User: Here is a nanobody and its target, a bacterial SET domain protein-lysine N-methyltransferase.

Target: MPKPKIFTESDFDVRPSTIKGAGQGLFAKTHIREEDTIGYYTGEVIDENAFHDPERPFSAYVLWVCRTHIIIGEGPKANYTRYINHSDEPNAFLVVSHRWKSARFEALCDIAPGEEIFFNYGEDYWE

Starting binder: EVQLLESGGGLVQPGGSLRLSCAASGRTSGILSMAWFRQAPGKERELVSEIYFDGSTEYADSVKGRFTISRDNSKNTLYLQMNSLKPEDTAVYYCNAIRGPFSYYGSYWGQGTLVTVSS

Computed backbone of the complex, before any changes:
């Protein structure tokens, strides 16, 4: 069996999205195989009490894993996955695990070098 | 916007049973988990039980074996079956939903339903 591929920031380019008006997008620099883990969503981790603190500034990069694990995808702990944009024709999907306190993007299909990576954030995860 | 409406509270004798319901409406797509909280007079609000999108559940120690959380996805309705009720279970019960994963709103609350366990 081939070893699991571990990707890092150097495997990706951040540049203007192919979707007009979407700002920056994330592009593969190497071949990503179907079912590969593209990366984990990272950032500052807070709990629900801290999230509801009225002094806490707004963030557009909030990802809820569970009440005790909320990831703010900003600042030095954030990584390249924050640039993955939405598409109705995605080539990746988000996997959220409250047991493992993690959120990761996984490839839906092979992604060639130069392709932009997309997921569909509007889909329900429990239906 | 998610709207949550609880029902099923009431007066019951010790040892009795009640079933609470919480109907979810509005933007119900993207609900990551739903939960029941309760608040007794003079006490802080506490988590009673939670059900996640994958169907897994958690319970406060004080209710394990007596309460069962469940969800009917076809009706967007959360339930709490409460058996072997004790006076200590007297509280206002609140439904809560976390909408995510990418949502800055966080969670939504119902207005609550009163459960009184008394002789």
């Amino acid at each position: 069996m081939p070893k699991p591929k571990i990707f890092t920031e150097s495997d990706f380019d951040v540049r203007p999205s192919t979707i007009k008006g979407a700002g920056q997008g994330l592009f593969a620099k190497t071949h990503i195989r179907e079912e590969d883990t593209i990366g984990y969503y990272t950032g500052e981790v807070i709990d629900e009490n801290a999230f509801h603190d009225p002094e806490r500034p707004f963030s557009a990069y909030v990802l809820w894993v569970c009440r005790t694990h909320i990831i703010i995808g900003e600042g030095p702990k954030a990584n390249y996955t924050r640039y993955i944009n939405h598409s109705d024709e995605p080539n990746a999907f988000l996997v959220v695990s409250h047991r493992w306190k993690s959120a990761r993007f996984e490839a839906l299909c092979d992604i060639a070098p130069g392709e932009e990576i997309f997921f569909n954030y509007g889909e329900d995860y429990w239906e | 916007e998610v709207q949550l409406l609880e029902s099923g509270g009431g007066l019951v004798q010790p040892g009795g049973s009640l079933r609470l319901s919480c109907a979810a409406s509005g933007r119900t797509s993207g609900i990551l988990s739903m939960a029941w909280f309760r608040q007794a007079p003079g006490k802080e609000r506490e988590l009673v039980s939670e059900i996640y999108f994958d169907g897994s559940t958690e319970y406060a120690d004080s209710v394990k074996g007596r309460f069962t959380i469940s969800r009917d996805n076809s009706k967007n309705t959360l339930y709490l079956q409460m058996n072997s009720l004790k006076p200590e279970d007297t509280a206002v019960y609140y439904c809560n939903a976390i909408r995510g994963p990418f949502s800055y709103y966080g969670s939504y609350w119902g207005q609550g339903t009163l459960v009184t366990v008394s002789s």

How does the binder sit?

Advisor: All structures and binding changes here are computed predictions, not observations. Numbering runs sequentially along each chain, not by an antibody scheme.

The binder's CDR3 lies against the target's strands: Pro101 and Phe102 meet a hydrophobic patch around Leu63 and Leu94, while Ser107 hydrogen-bonds to target Glu48. Binder Phe37, Glu50, Asn96 and Ile98 gather around target Arg67, and CDR2 reaches target His98 and Trp126.

User: How would a Y52R variant fare against the starting design?

Advisor: Likely far worse. Binder Tyr52 rests against target His98, and with arginine no reliable pose emerges. A flexible, charged chain probably substitutes poorly for the flat ring.

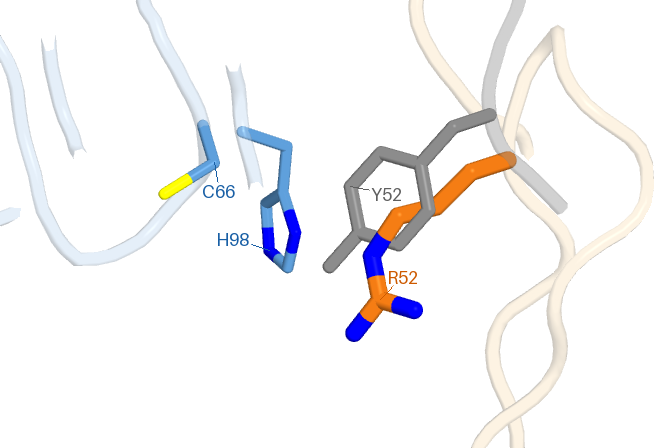
Y52R near target Cys66 and His98, with the old side chain gray, the new one orange and target residues blue. These views use one predicted model apiece and draw its polar contacts as dashes; the text goes by what most predictions agree on, which may be fewer bonds.

User: Will the target be bound less tightly after F53Y?

Advisor: No, about equally tightly, the prediction says. Binder Phe53 touches target Trp126, whereas tyrosine hydrogen-bonds to the backbone of target Val96. The trade appears even, and the starting design remains the incumbent.

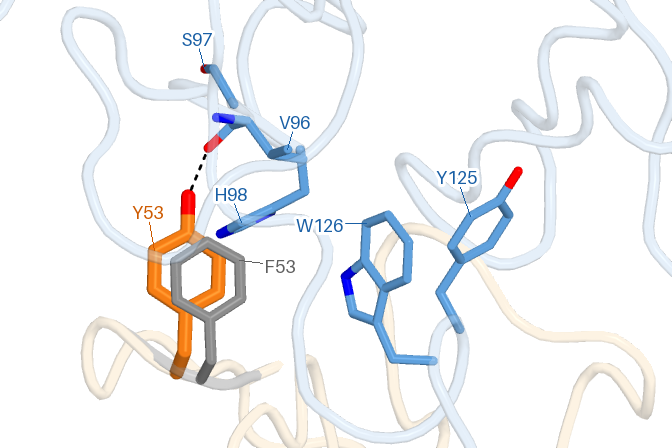
F53Y with target Val96, His98 and Trp126.

User: What's the effect of F53M on binding?

Advisor: Positive, as modelled, so this variant becomes the incumbent. Methionine gives up the contact with target Trp126 and finds no steady partner, while binder Glu50 loses its packing against target Arg67. The ring seems dispensable, but these contacts don't explain the gain.

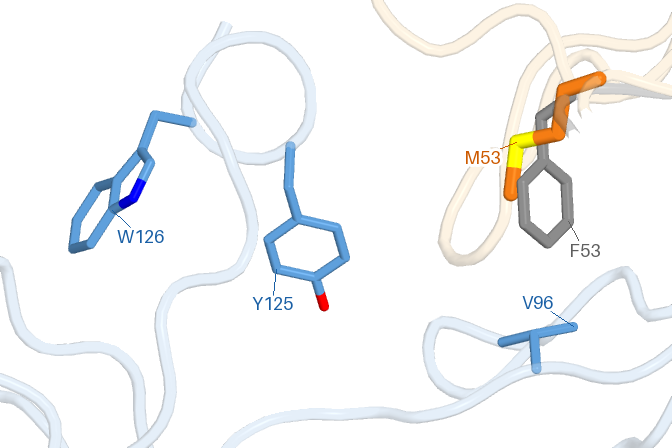
F53M with target Val96, Tyr125 and Trp126.

User: Were the binder to carry S33L as well, how would it fare?

Advisor: Likely far worse than the incumbent. Binder Ser33 only grazes target Arg67, and the leucine variant has no dependable placement. There may be too little room for a branched hydrophobe.

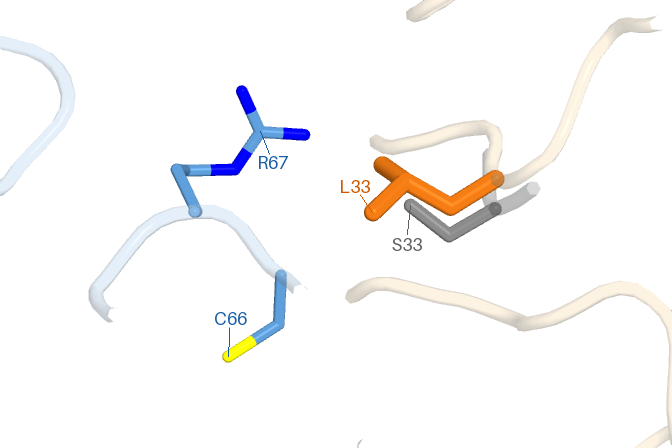
S33L with target Cys66 and Arg67.

User: Does Y52W loosen binding?

Advisor: Yes, greatly, by prediction. Tryptophan keeps an aromatic face where binder Tyr52 meets target His98, yet no credible pose results. Taken with arginine, this suggests that tyrosine's particular size and shape matter.

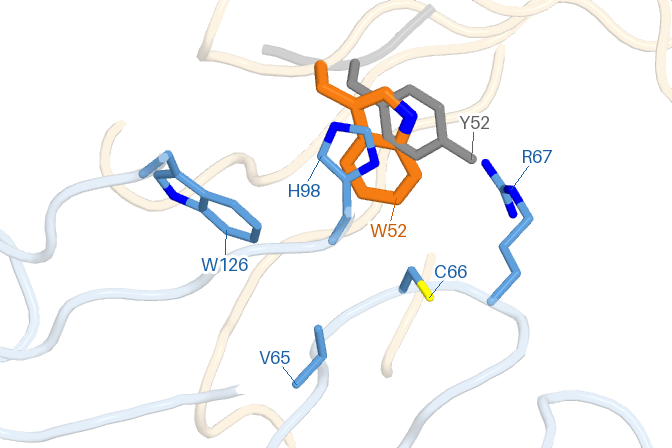
Y52W with target Cys66, Arg67 and His98.

User: What does G106N do to binding?

Advisor: Negative, in the model. Binder Gly106 just brushes target Trp64, and asparagine leans on it. Binder Tyr104 gains contact with target Phe51 and binder Glu50 regains its packing against target Arg67, but binder Ser107 loses its hydrogen bond to target Glu48. That loss may outweigh the additions.

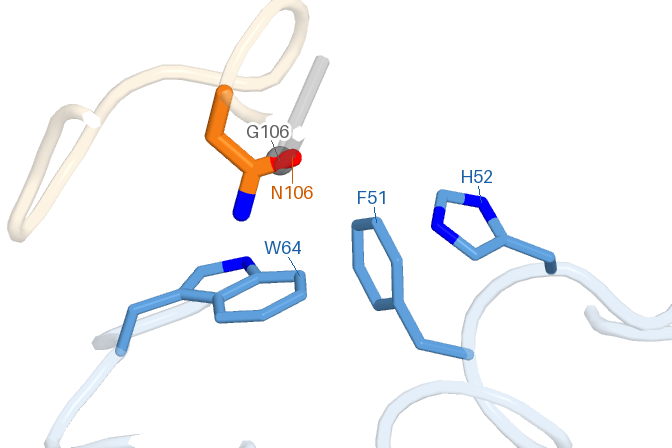
G106N with target Phe51, His52 and Trp64.

User: How would F102I compare with the incumbent?

Advisor: Likely better, and it joins F53M in the new incumbent. Binder Phe102 touches target Tyr41, Val62, Leu63, Leu94, Phe119 and Tyr121; isoleucine keeps only Phe119 and Tyr121. A smaller hydrophobe may settle more easily against those rings, though the lost contacts alone don't account for an improvement.

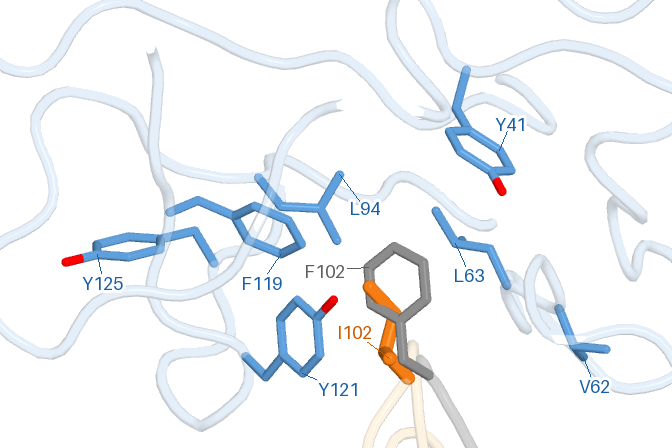
F102I with target Tyr41, Leu63, Phe119 and Tyr121.

User: Is the target held less tightly after S107I?

Advisor: Yes, much less tightly, as computed. Isoleucine cannot make the side-chain hydrogen bond that serine can offer target Glu48, and the complex has no trustworthy arrangement. Both lost polarity and added bulk could contribute.

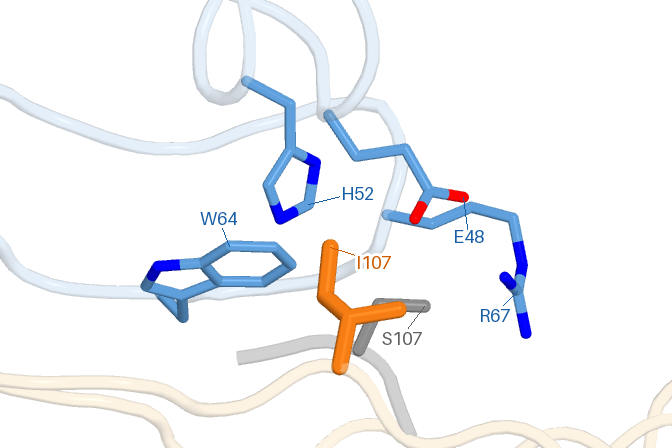
S107I laid onto the earlier design's pose, with target Glu48, His52 and Trp64.

User: What's the effect of N96W?

Advisor: Strongly negative, by prediction. Binder Asn96 hydrogen-bonds to target Arg67, while tryptophan leaves the pose uncertain. Its large ring probably crowds the binder residues around that arginine.

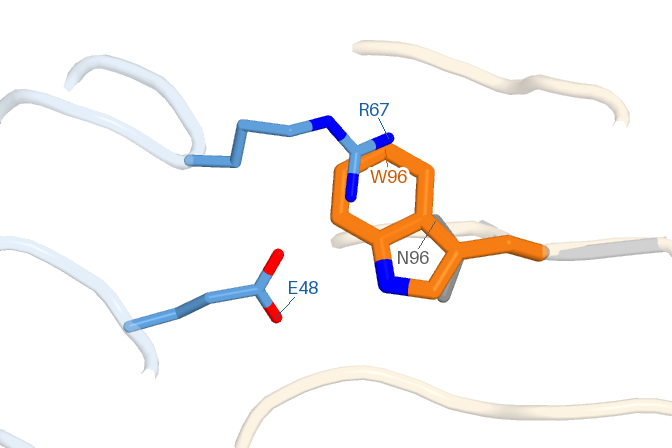
N96W laid onto the earlier design's pose, with target Glu48 and Arg67.

User: And how would the binder fare with N96Y?

Advisor: Likely far worse. Tyrosine hydrogen-bonds to target Glu48 and touches both it and Arg67. However, asparagine's bond to Arg67 is gone, and binder Phe37 loses contact with that arginine. New contacts apparently don't repay disturbing this cluster.

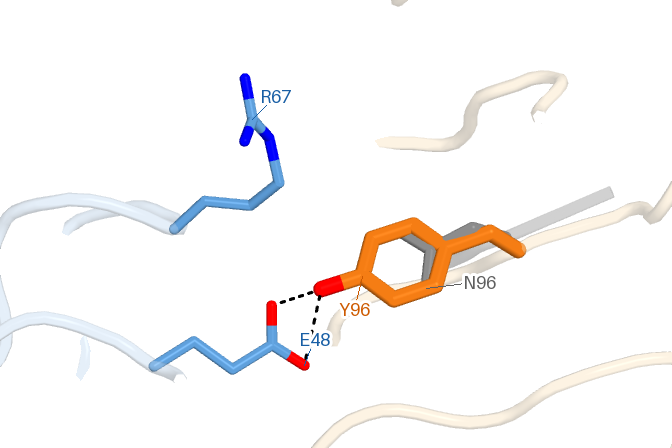
N96Y with target Glu48 and Arg67.

User: Will I98Q weaken binding?

Advisor: Yes, it is expected to weaken it greatly. Binder Ile98 nestles against target Trp64 and Arg67, and the glutamine variant finds no convincing position. A polar amide probably suits the indole and the arginine's hydrocarbon stem poorly.

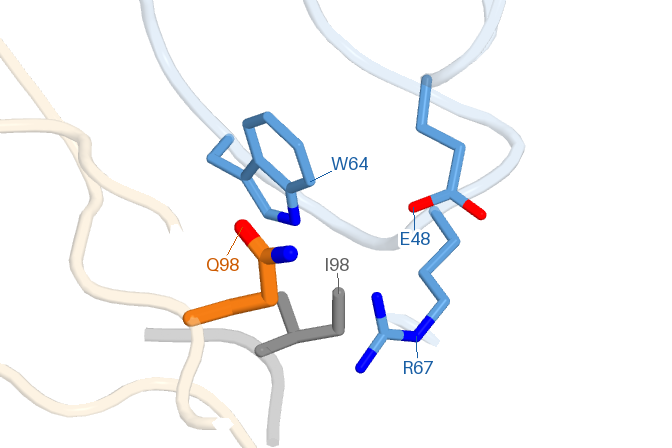
I98Q with target Glu48, Trp64 and Arg67.

User: What effect does D54R have?

Advisor: A strongly negative one, as modelled. Binder Asp54 hydrogen-bonds to target His98; with arginine, the docking is unreliable. Replacing a short acceptor with a long, positive donor plausibly spoils that pairing.

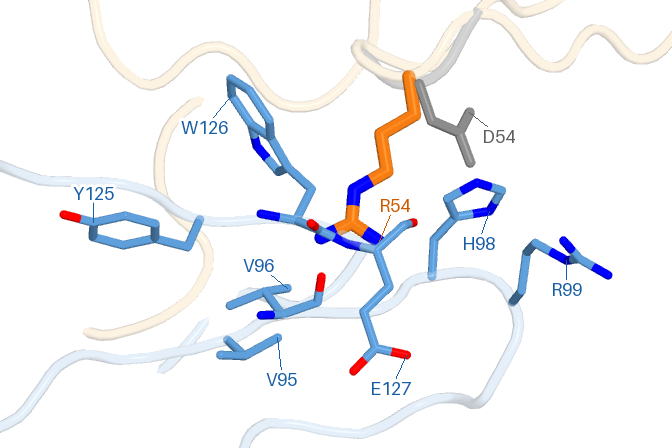
D54R laid onto the earlier design's pose, with target His98, Arg99 and Trp126.

User: How would a P101Y variant fare?

Advisor: Likely far worse. Binder Pro101 fits against target Leu63, Leu94 and Val96, and its backbone hydrogen-bonds to that of target Trp64. Tyrosine yields no secure pose, perhaps because it is bulkier and releases proline's constraint on the loop.

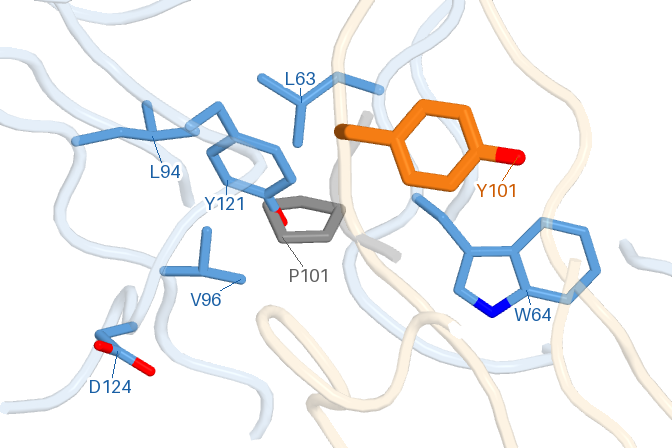
P101Y with target Leu63, Trp64, Leu94 and Val96.

User: Is binding less tight with P101F?

Advisor: Yes, far less tight, the model predicts. The pose shifts, and phenylalanine meets target Tyr41, Leu63 and Phe119, giving up Leu94, Val96 and the backbone bond to Trp64. Binder Ser29 gains a hydrogen bond to target Gly122's backbone, but binder Tyr105 leaves target Trp64. Hydrophobicity alone seems unable to replace proline's shape.

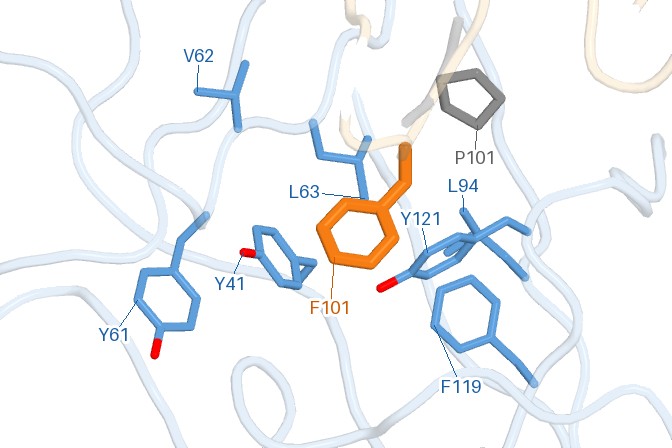
P101F with target Tyr41, Leu63 and Phe119.

User: What does G106D do to binding?

Advisor: The predicted effect is strongly negative. Where binder Gly106 skims target Trp64, aspartate gives no reliable complex. As with asparagine, the loop may need glycine's small size or flexibility, and a charge could add to the cost.

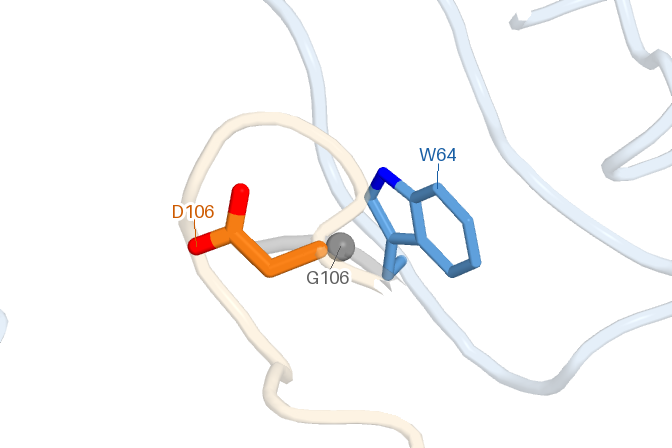
G106D laid onto the earlier design's pose, with target Trp64.

User: Were the binder to carry S107Y, how would it compare?

Advisor: Likely far worse. Tyrosine has a hydroxyl, like the serine that bonds to target Glu48, but no dependable pose appears. The ring probably holds that hydroxyl too far out.

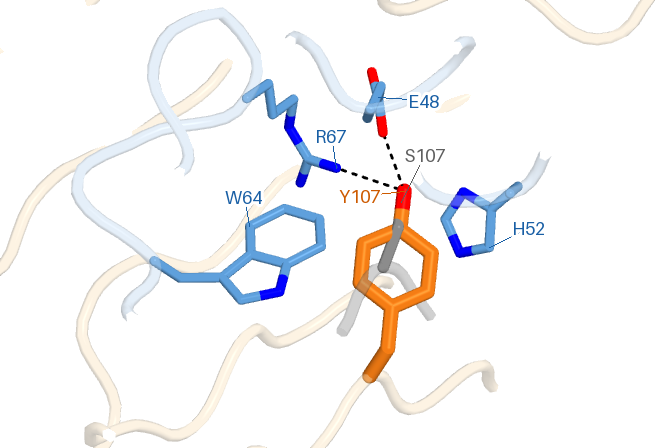
S107Y with target Glu48, His52 and Trp64.

User: Will the target be bound less tightly after S107N?

Advisor: Yes, much less tightly, in the prediction. Asparagine could in principle donate a hydrogen bond to target Glu48 as serine does, yet the binder's placement becomes uncertain. Polarity alone seems insufficient.

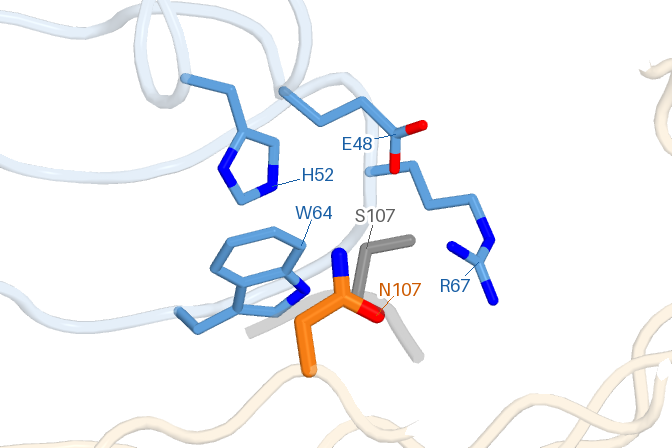
S107N with target Glu48, His52 and Trp64.

User: What's the effect of S107D?

Advisor: Strongly negative, as computed, with no credible pose. Aspartate replaces serine's hydrogen-bond donor with a negative charge that could repel target Glu48. Every replacement tried here is also larger than serine, so size may be the shared problem.

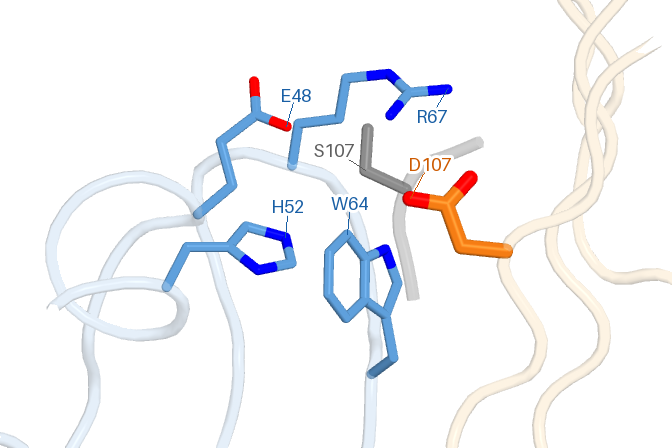
S107D with target Glu48, His52 and Trp64.

User: Which design comes out best overall?

Advisor: The F53M/F102I variant, which is predicted to bind far better than the start, though its modelled interface is only moderately confident.

Final binder: EVQLLESGGGLVQPGGSLRLSCAASGRTSGILSMAWFRQAPGKERELVSEIYMDGSTEYADSVKGRFTISRDNSKNTLYLQMNSLKPEDTAVYYCNAIRGPISYYGSYWGQGTLVTVSS

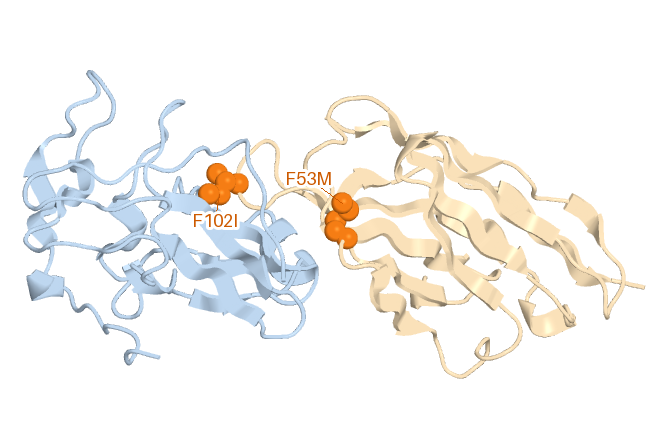
The final complex, with the target pale blue, the binder pale orange and the changed side chains, Met53 and Ile102, as orange spheres.

User: So what does this target want from a binder?

Advisor: The predictions favor a compact, hydrophobic CDR3 tip. Binder Pro101 covers target Leu63, Leu94 and Val96 and pairs with Trp64's backbone, while isoleucine at binder position 102 meets target Phe119 and Tyr121. Binder Leu32, Ile98 and Tyr105 supply nonpolar surface around target Trp64.

They also favor closely fitted polar partners: binder Asn96 for target Arg67, binder Ser107 for target Glu48, and binder Asp54, beside the Tyr52 ring, for target His98. Binder Glu50's salt bridge and Phe37's contact with target Arg67, and binder Ser56's bond to target His98, persist but are not tested by any swap. Methionine is preferred at binder position 53, for reasons the contacts leave open.

On the binder, the predictions argue against enlarging Ser33, Asn96, Pro101, Gly106 or Ser107, making Ile98 polar, placing arginine or tryptophan at 52, or reversing Asp54's charge. Extra contacts are a poor guide here: the favored swaps both shed some, and variants that add contacts while breaking an existing hydrogen bond are predicted to fare worse.